The starting design was a 66-residue minibinder of two helices, set against an N-acetyltransferase domain-containing protein from Gammaproteobacteria.

Target sequence: MVDQHDSSDEVNLVMSCNYQADITYKSQKHFECGNPVIDKFVRSSLKRSVANGDCAAKALINSESGELIGVCTFTAYSLERQRVAGVLQGSLPSEIGVVRLVMLGIASNYQKKGYGQDLLCDFFEHVKVIHQSLPIKGVYLDADPDAINFYARLGFVQLPEPPNAYGAAPMFLGIQHILAA

Starting binder: SELTREYRRLKRKLKRQMRELERMLRESSDPKEKKEIKRLMRMVQVAARDAFFDIIRALAKLAAEQ

Predicted structure:
């Protein structure tokens, strides 16, 4: 009297790639991660933003179905050296070059399965490639209050400034940690 | 350091395992075999990601102790 279904625990093989504006990704127009700002951007603005060079993005795809599982967006960014004085050592120019992770979203039906970490890992591997061509000092982000512990466990350090107008805390991970991994 | 050397050894092993599974997937014509190969490939992906963040955390911990 055993009622087990093979499909109830199906494991998804995922693929990461650079998001390209000239490719149509399955389910992008219906992307839903539970954050309405991210959802609207992914559905309505991401393709144009990448095509215009306003940001870059990494995508996570279900390799079997072709579904867009996740997206993170990032851009070149500049920080005043005072903002990282307690984190980076040595002589720094007055403004340092970094990569800013702007958005990271995973489709709701794929959440809580480690895919956010998969996408972030791929993003960090991509940051190594960026650094080879255009040296940077690290990765910057503004973490929502409920994400601070997640990024802290990944080695990000909260910067001393107060949270921004949205309550998000500035966090930083130095390039030396990324390169060592 | 010994920590980064051991991590690089693990990373090379996982990369080799993934390449072999990719080859096996390309050569398979049996849907059941393909499903199992994809499951194994996912396990390797998870192991590689977890190892990546384990080493970042360990390096951060060692830096804090100095």
């Amino acid at each position: 009297m055993v009622d087990q279904h093979d499909s109830s625990d199906e494991v998804n093989l995922v693929m990461s790639c650079n998001y390209q504006a000239d490719i149509t990704y399955k389910s992008q127009k219906h992307f839903e991660c539970g954050n309405p700002v991210i959802d609207k951007f992914v559905r309505s603005s991401l393709k144009r933003s990448v095509a215009n060079g306003d940001c870059a993005a990494k995508a996570l795809i279900n390799s079997e179905s072709g579904e867009l599982i996740g997206v993170c967006t990032f851009t070149a960014y500049s920080l005043e050296r005072q903002r990282v004085a307690g984190v980076l050592q040595g002589s720094l120019p007055s403004e340092i070059g970094v990569v800013r992770l702007v958005m990271l979203g995973i489709a709701s039906n794929y959440q809580k399965k480690g895919y956010g970490q998969d996408l972030l890992c791929d993003f960090f591997e991509h940051v190594k490639v960026i650094h080879q061509s255009l040296p940077i000092k690290g990765v910057y982000l503004d973490a929502d209050p409920d994400a601070i512990n997640f990024y802290a466990r990944l080695g990000f350090v909260q910067l001393p400034e107060p949270p921004n107008a949205y309550g998000a805390a500035p966090m930083f991970l130095g390039i030396q940690h990324i390169l060592a991994a | 350091s010994e920590l980064t050397r051991e991590y690089r050894r693990l990373k090379r092993k996982l990369k080799r395992q993934m390449r072999e599974l990719e080859r096996m997937l390309r050569e398979s014509s049996d849907p059941k075999e393909k499903k199992e190969i994809k499951r194994l490939m996912r396990m390797v992906q998870v192991a590689a990601r977890d190892a990546f963040f384990d080493i970042i955390r360990a390096l951060a911990k060692l830096a804090a102790e100095q």

The binder's second helix made most of the contacts. Its Phe52 and Phe53 covered a hydrophobic patch around the target's Cys121 and Phe124, while its Arg42 and Arg49 formed salt bridges with the target's Asp118. From the first helix, Tyr7 and Lys11 reached the target's last residue, Ala181.

All structures and binding effects described here were computed, not measured. Each design was made by mutating the best binder so far, called the baseline, and was compared with it.

The first design was Met41Lys + Ile55Val + Arg57His. Met41 had rested on the target's Leu13 and Ile55 on its Ala181, while Arg57 grazed its Arg153. The variant was predicted to bind far less strongly than the baseline. It had no reliable placement on the target, possibly because two hydrophobic contacts were disturbed at once.

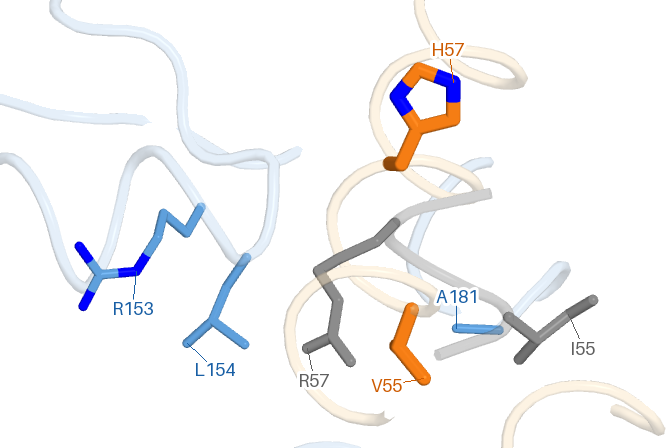
Arg57His and Ile55Val near the target's Arg153, Leu154 and Ala181, with old side chains gray, new ones orange and target residues blue. Only one of the repeated predictions is pictured each time, with dashes for its possible hydrogen bonds; a bond that most other predictions lack is treated as absent in the text.

Tyr7Val + Phe52Leu + Arg57Gln came next. Tyr7 had touched the target's Ala181, Phe52 its Cys121, Phe124 and Ala181, and Arg57 the edge of its Arg153. Once these mutations were made, the modelled interaction was severely undermined. The pose became uncertain, perhaps because smaller aliphatic groups covered less surface than the rings had.

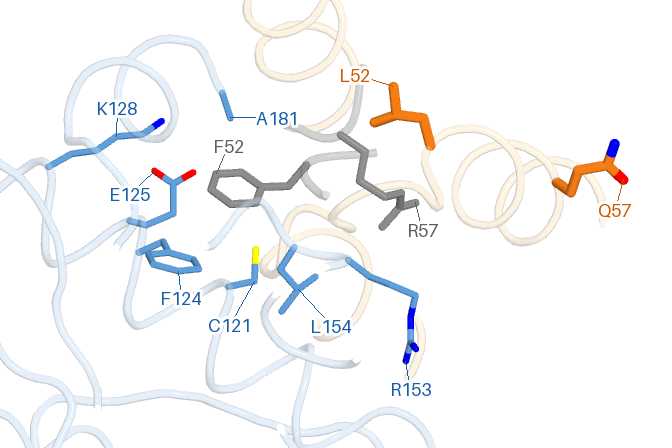
Phe52Leu and Arg57Gln, overlaid on the earlier pose, near the target's Cys121, Phe124 and Arg153.

Lys38Arg + Arg57Leu altered two peripheral residues: Lys38 had brushed the target's Leu13 and Glu64, and Arg57 its Arg153. When introduced, the pair greatly impaired predicted binding. No dependable pose emerged. Such faint contacts hardly explain the loss, although Arg57 may have mattered more than it appeared to.

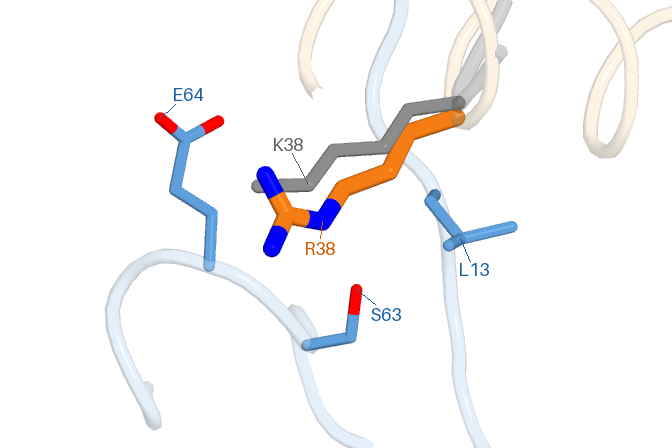
Lys38Arg, overlaid on the earlier pose, beside the target's Leu13 and Glu64.

In Met41Gly + Gln45Asn + Arg57Ile, the binder gave up the methionine on the target's Leu13, the glutamine hydrogen-bonded to its Val14 backbone and the arginine near its Arg153. The resulting binder was expected to grip far less firmly. Its position was unresolved. Glycine tends to destabilize helices, and the shorter asparagine may have fallen short of the backbone.

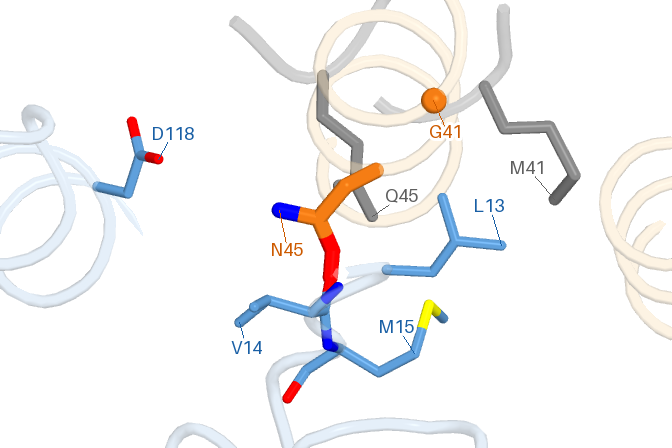
Gln45Asn and Met41Gly near the target's Leu13, Val14 and Met15.

Val46Ile + Phe52Val changed a valine with no lasting target contact and the ring lying on the target's Cys121 and Phe124. Computed binding was much weaker than the baseline's. No clear arrangement was found, plausibly because valine is too small to replace that ring.

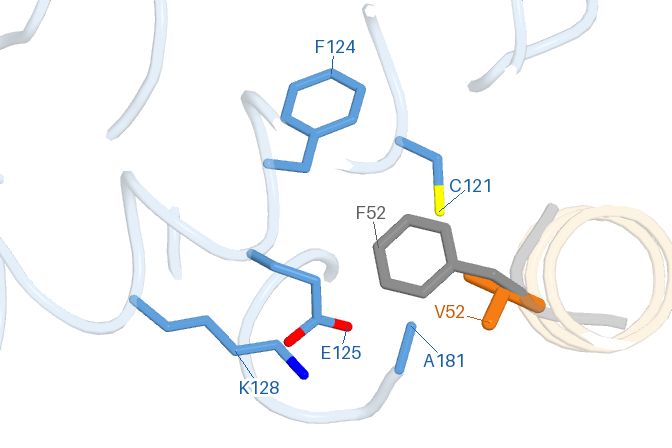
Phe52Val, overlaid on the earlier pose, facing the target's Cys121, Phe124 and Ala181.

Glu6Arg + Lys38Arg + Phe52Val involved the same ring, along with Glu6, which had no steady partner, and Lys38, at the fringe of the target's Leu13 and Glu64. The predicted interaction was badly weakened, and the complex was again ill-defined. A second loss with valine at position 52 added to the suspicion that this site needed bulk.

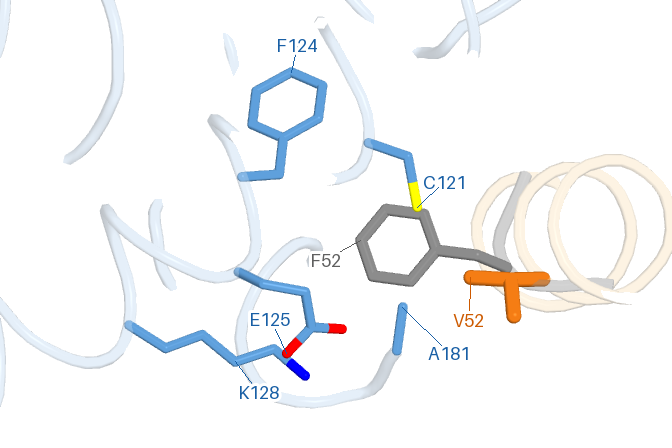
Phe52Val, overlaid on the earlier pose, with the target's Cys121, Phe124 and Glu125.

Tyr7Glu + Met41Gln replaced the side chains resting on the target's Ala181 and Leu13, respectively. Together they sharply impaired modelled binding. The binder had no convincing pose, suggesting that one or both of these nonpolar partners were poorly served by a more polar neighbor.

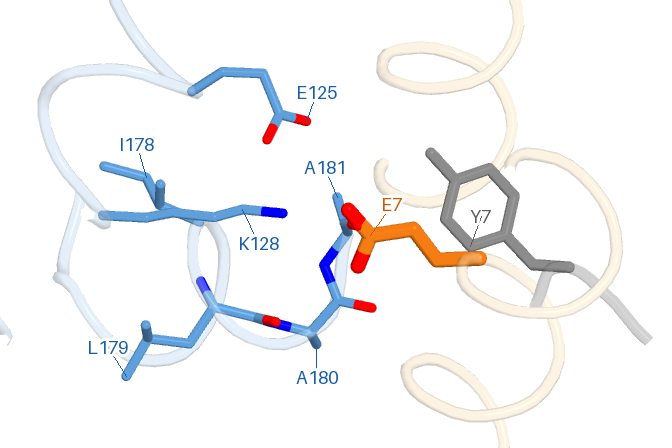
Tyr7Glu, overlaid on the earlier pose, near the target's Lys128, Ala180 and Ala181.

Arg42Lys + Phe52Tyr + Phe53Tyr made three conservative swaps. Arg42 had paired with the target's Asp118 and lain against its Val11, Asn12 and Tyr115. Both phenylalanines had touched the target's Cys121 and Phe124, with Phe53 also reaching its Gln117, Leu120 and Leu154. The predicted grip was far looser, and the placement was doubtful. Hydroxyls can be costly to bury, and lysine offers fewer hydrogen bonds than arginine, so any of the swaps could have contributed.

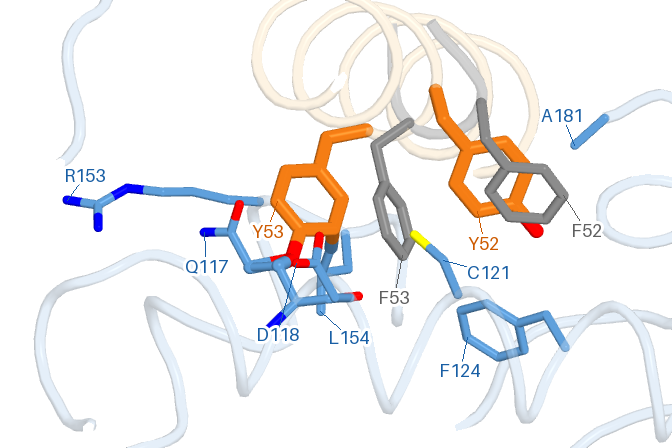
Phe53Tyr and Phe52Tyr near the target's Gln117, Cys121, Phe124 and Leu154.

Lys15Arg + Ala47Val changed two residues with no steady hold on the target. This variant was predicted to bind far more weakly, and it lacked a trustworthy pose. Interface contacts do not explain this, though a branched valine might have disturbed the binder's own helices.

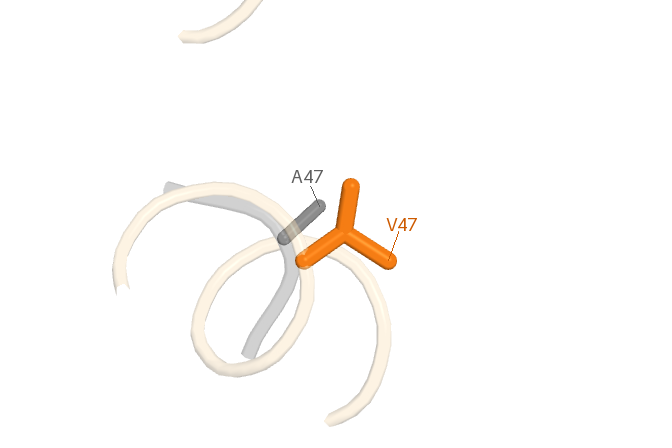
Ala47Val, overlaid on the earlier pose, with no target residue close enough to draw.

Phe52Asn + Phe53Val + Ala60Asn removed both rings from the target's Cys121 and Phe124 patch and replaced an alanine that just reached its His177. With these in place, the computed interaction was heavily undermined. No settled complex remained, probably because much of the hydrophobic contact surface was gone.

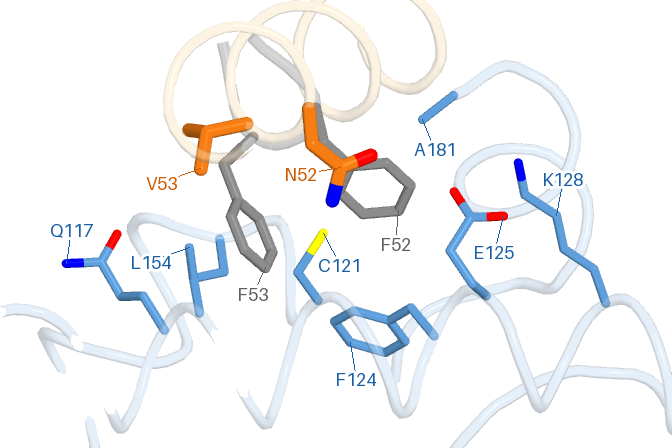
Phe53Val and Phe52Asn, overlaid on the earlier pose, opposite the target's Cys121, Phe124 and Leu154.

Lys38Arg + Ala60Leu + Glu65Ala worked at the margins. Lys38 had skimmed the target's Leu13 and Glu64, Ala60 had skimmed its His177, and Glu65 had no regular contact. The combination strongly impaired predicted binding. The pose was unreliable, and the old contacts offer no explanation.

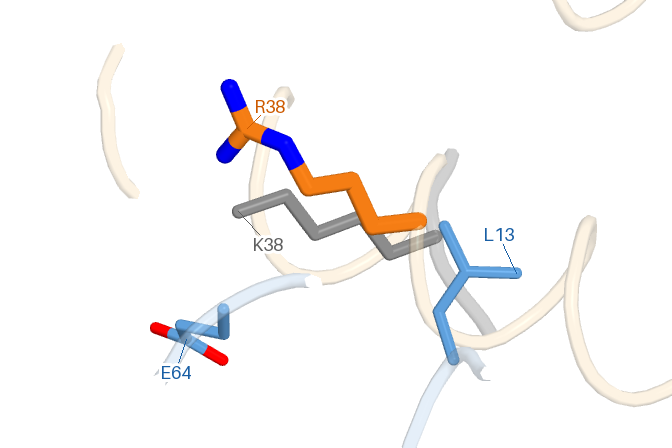
Lys38Arg, overlaid on the earlier pose, next to the target's Leu13 and Glu64.

Arg49Tyr + Arg57Glu exchanged two arginines. Besides its salt bridge to the target's Asp118, Arg49 had hydrogen-bonded to the target's Gly114 backbone and lain along its Gln117 and Cys121. Arg57 had only grazed the target's Arg153. The modelled binder held on far less firmly, with no definite placement. Losing the positive charge beside the target's Asp118 was a plausible cause.

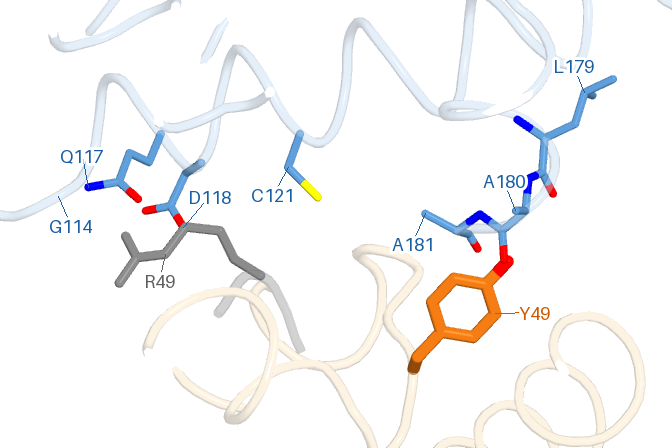
Arg49Tyr, overlaid on the earlier pose, near the target's Gly114, Gln117 and Asp118.

Tyr7His + Phe52Asp changed two rings that met the target's Ala181, the second also covering its Cys121 and Phe124. Predicted binding fell far below the baseline's. No credible pose was obtained. Aspartate would put a charge against nonpolar surface, close to the target's likewise negative Glu125.

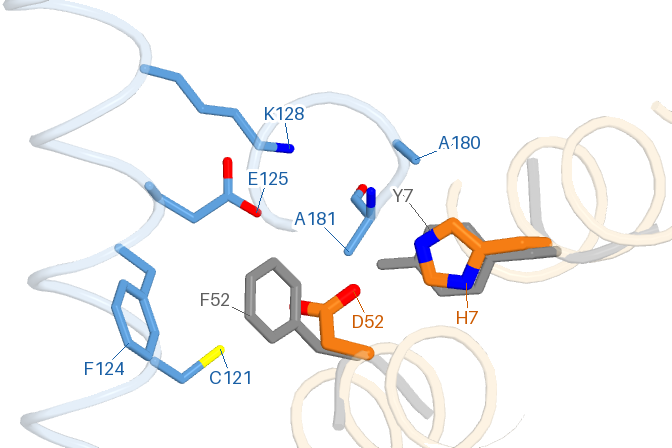
Phe52Asp and Tyr7His, overlaid on the earlier pose, near the target's Phe124, Glu125 and Ala181.

Tyr7Leu + Arg49His + Arg57Lys altered the binder's contacts with the target's Ala181, Asp118 and Arg153, respectively. Once they were made, the expected interaction was greatly weakened. The binder's position was unclear. Histidine, shorter and mostly neutral, probably could not reproduce the salt bridge of Arg49.

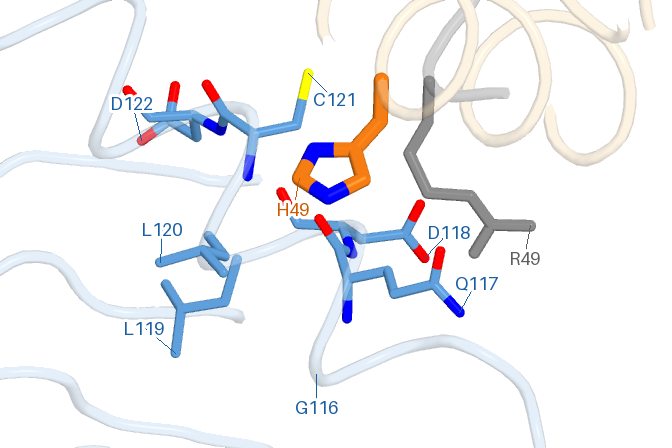
Arg49His, overlaid on the earlier pose, beside the target's Gln117, Asp118 and Cys121.

Arg39Trp + Arg42Leu + Arg49Phe replaced the arginine on the target's Val11 and both arginines paired with its Asp118. These mutations severely impaired computed binding and left no well-defined complex. Hydrophobic replacements would likely leave that aspartate covered but without a countercharge.

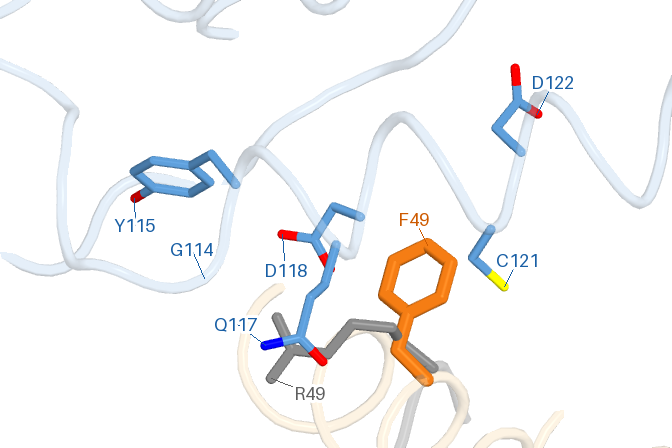
Arg49Phe, overlaid on the earlier pose, near the target's Tyr115, Gln117 and Asp118.

Met43Lys + Ala60Leu + Lys61Ala changed two residues without steady target contacts, plus the alanine at the edge of the target's His177. This binder was predicted to grip more firmly, and it became the baseline.

Leu60 now nestled against the target's Gly155 and His177, while Lys43 and Ala61 still had no steady partners. Elsewhere, the binder's Arg42 gained a hydrogen bond to the target's Asn12 backbone and contact with its Leu13. The larger leucine plausibly filled space that alanine had left open. However, Ala60Leu had also appeared in a much weaker design, so any benefit seemed to depend on the accompanying mutations.

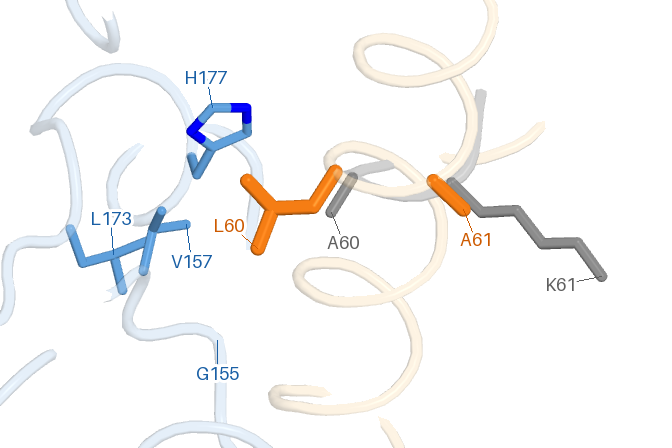
Ala60Leu and Lys61Ala near the target's Gly155, Leu173 and His177.

Lys38Arg + Val46Ile was built on that baseline, where Lys38 formed a salt bridge with the target's Glu64 and Val46 still had no steady contact. The variant was predicted to bind more strongly, and both mutations were carried forward.

Arg38 kept the salt bridge and also leaned on the target's Leu13, while Ile46 reached its Glu10. Slightly larger side chains may have extended the interface without changing its chemistry. Each mutation had earlier been part of a much weaker combination, so neither could be credited alone.

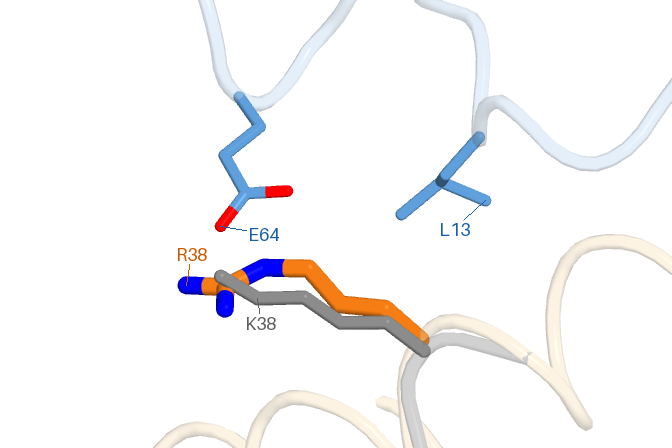
Lys38Arg beside the target's Leu13 and Glu64.

Lys11Arg + Arg42Lys + Phe52His followed. In the baseline, Lys11 paired with the target's Glu125 and bonded to its Ala181 backbone, close to the like charge of its Lys128. Arg42 bridged the target's Glu10 and Asp118, bonded to its Asn12 backbone and touched its Val11, Leu13 and Tyr115. Phe52 covered the target's Cys121, Phe124, Glu125 and Ala181. With the three mutations, the modelled interaction was greatly undermined, and the baseline was kept.

Arg11 preserved the lysine's contacts. Lys42, however, lost both original salt bridges and the backbone bond, pairing with the target's Glu64 instead and lying only on its Asn12 and Leu13. His52 retained only the target's Cys121. The binder's Tyr7 also let go of the target's Ala181, and Arg38 of its Leu13, although Ile46 gained its Val11. The loss probably arose at positions 42 and 52, where keeping a charge or a ring did not keep the contacts.

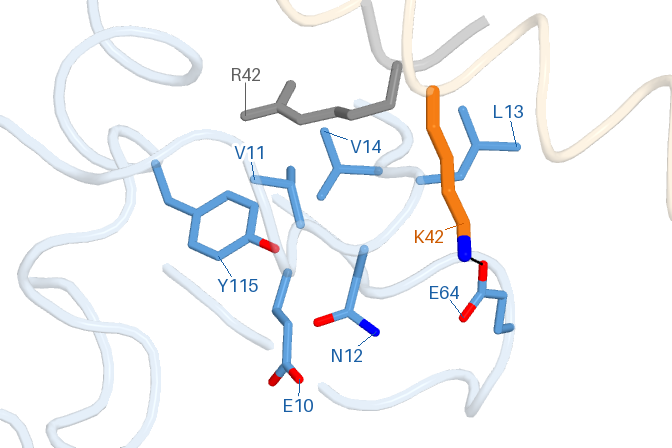
Arg42Lys among the target's Glu10, Asn12, Leu13, Glu64 and Tyr115.

The best design overall carried Lys38Arg + Met43Lys + Val46Ile + Ala60Leu + Lys61Ala. It was predicted to bind far better than the starting design, with a confidently modelled interface.

Final binder: SELTREYRRLKRKLKRQMRELERMLRESSDPKEKKEIRRLMRKVQIAARDAFFDIIRALLALAAEQ

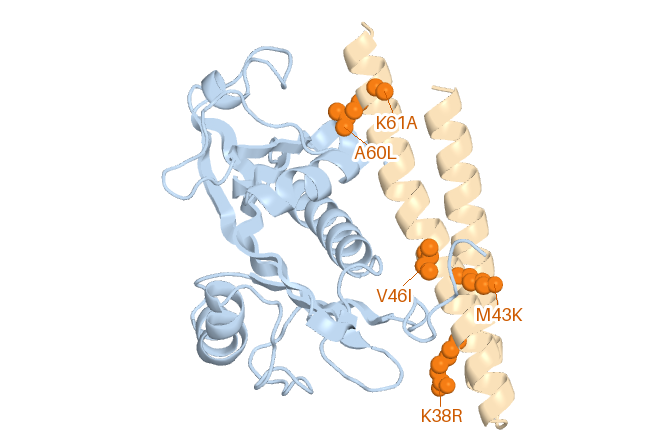
The whole final complex, with the target pale blue, the binder pale orange and side chains that differ from the start as orange spheres.

For this target, the predictions favor a helix with a hydrophobic center beside a cluster of arginines. Phenylalanines at binder positions 52 and 53 cover the target's Cys121 and Phe124 patch, and Ile55, Ile56 and Leu60 extend that surface toward its Ala181, Leu173 and His177. Arginines at 42 and 49 engage the target's Glu10 and Asp118 while also bonding to its backbone.

Around this core, the favored binder places Arg38 by the target's Glu64, Ile46 on its Glu10, Met41 and Gln45 along its Leu13 and Val14, and Tyr7 and Lys11 at its Ala181. Arg57, which finally bonded to the target's Arg153 backbone, also appears worth keeping, since every design replacing it fared much worse.

The predictions argue against smaller or more polar residues at 52 and 53, and against replacing the arginines at 42 and 49, even with lysine at 42. Because no mutation was tested alone, these preferences remain inferences. The predicted gains came from keeping the core intact while modestly enlarging side chains at its rim, and only in certain combinations.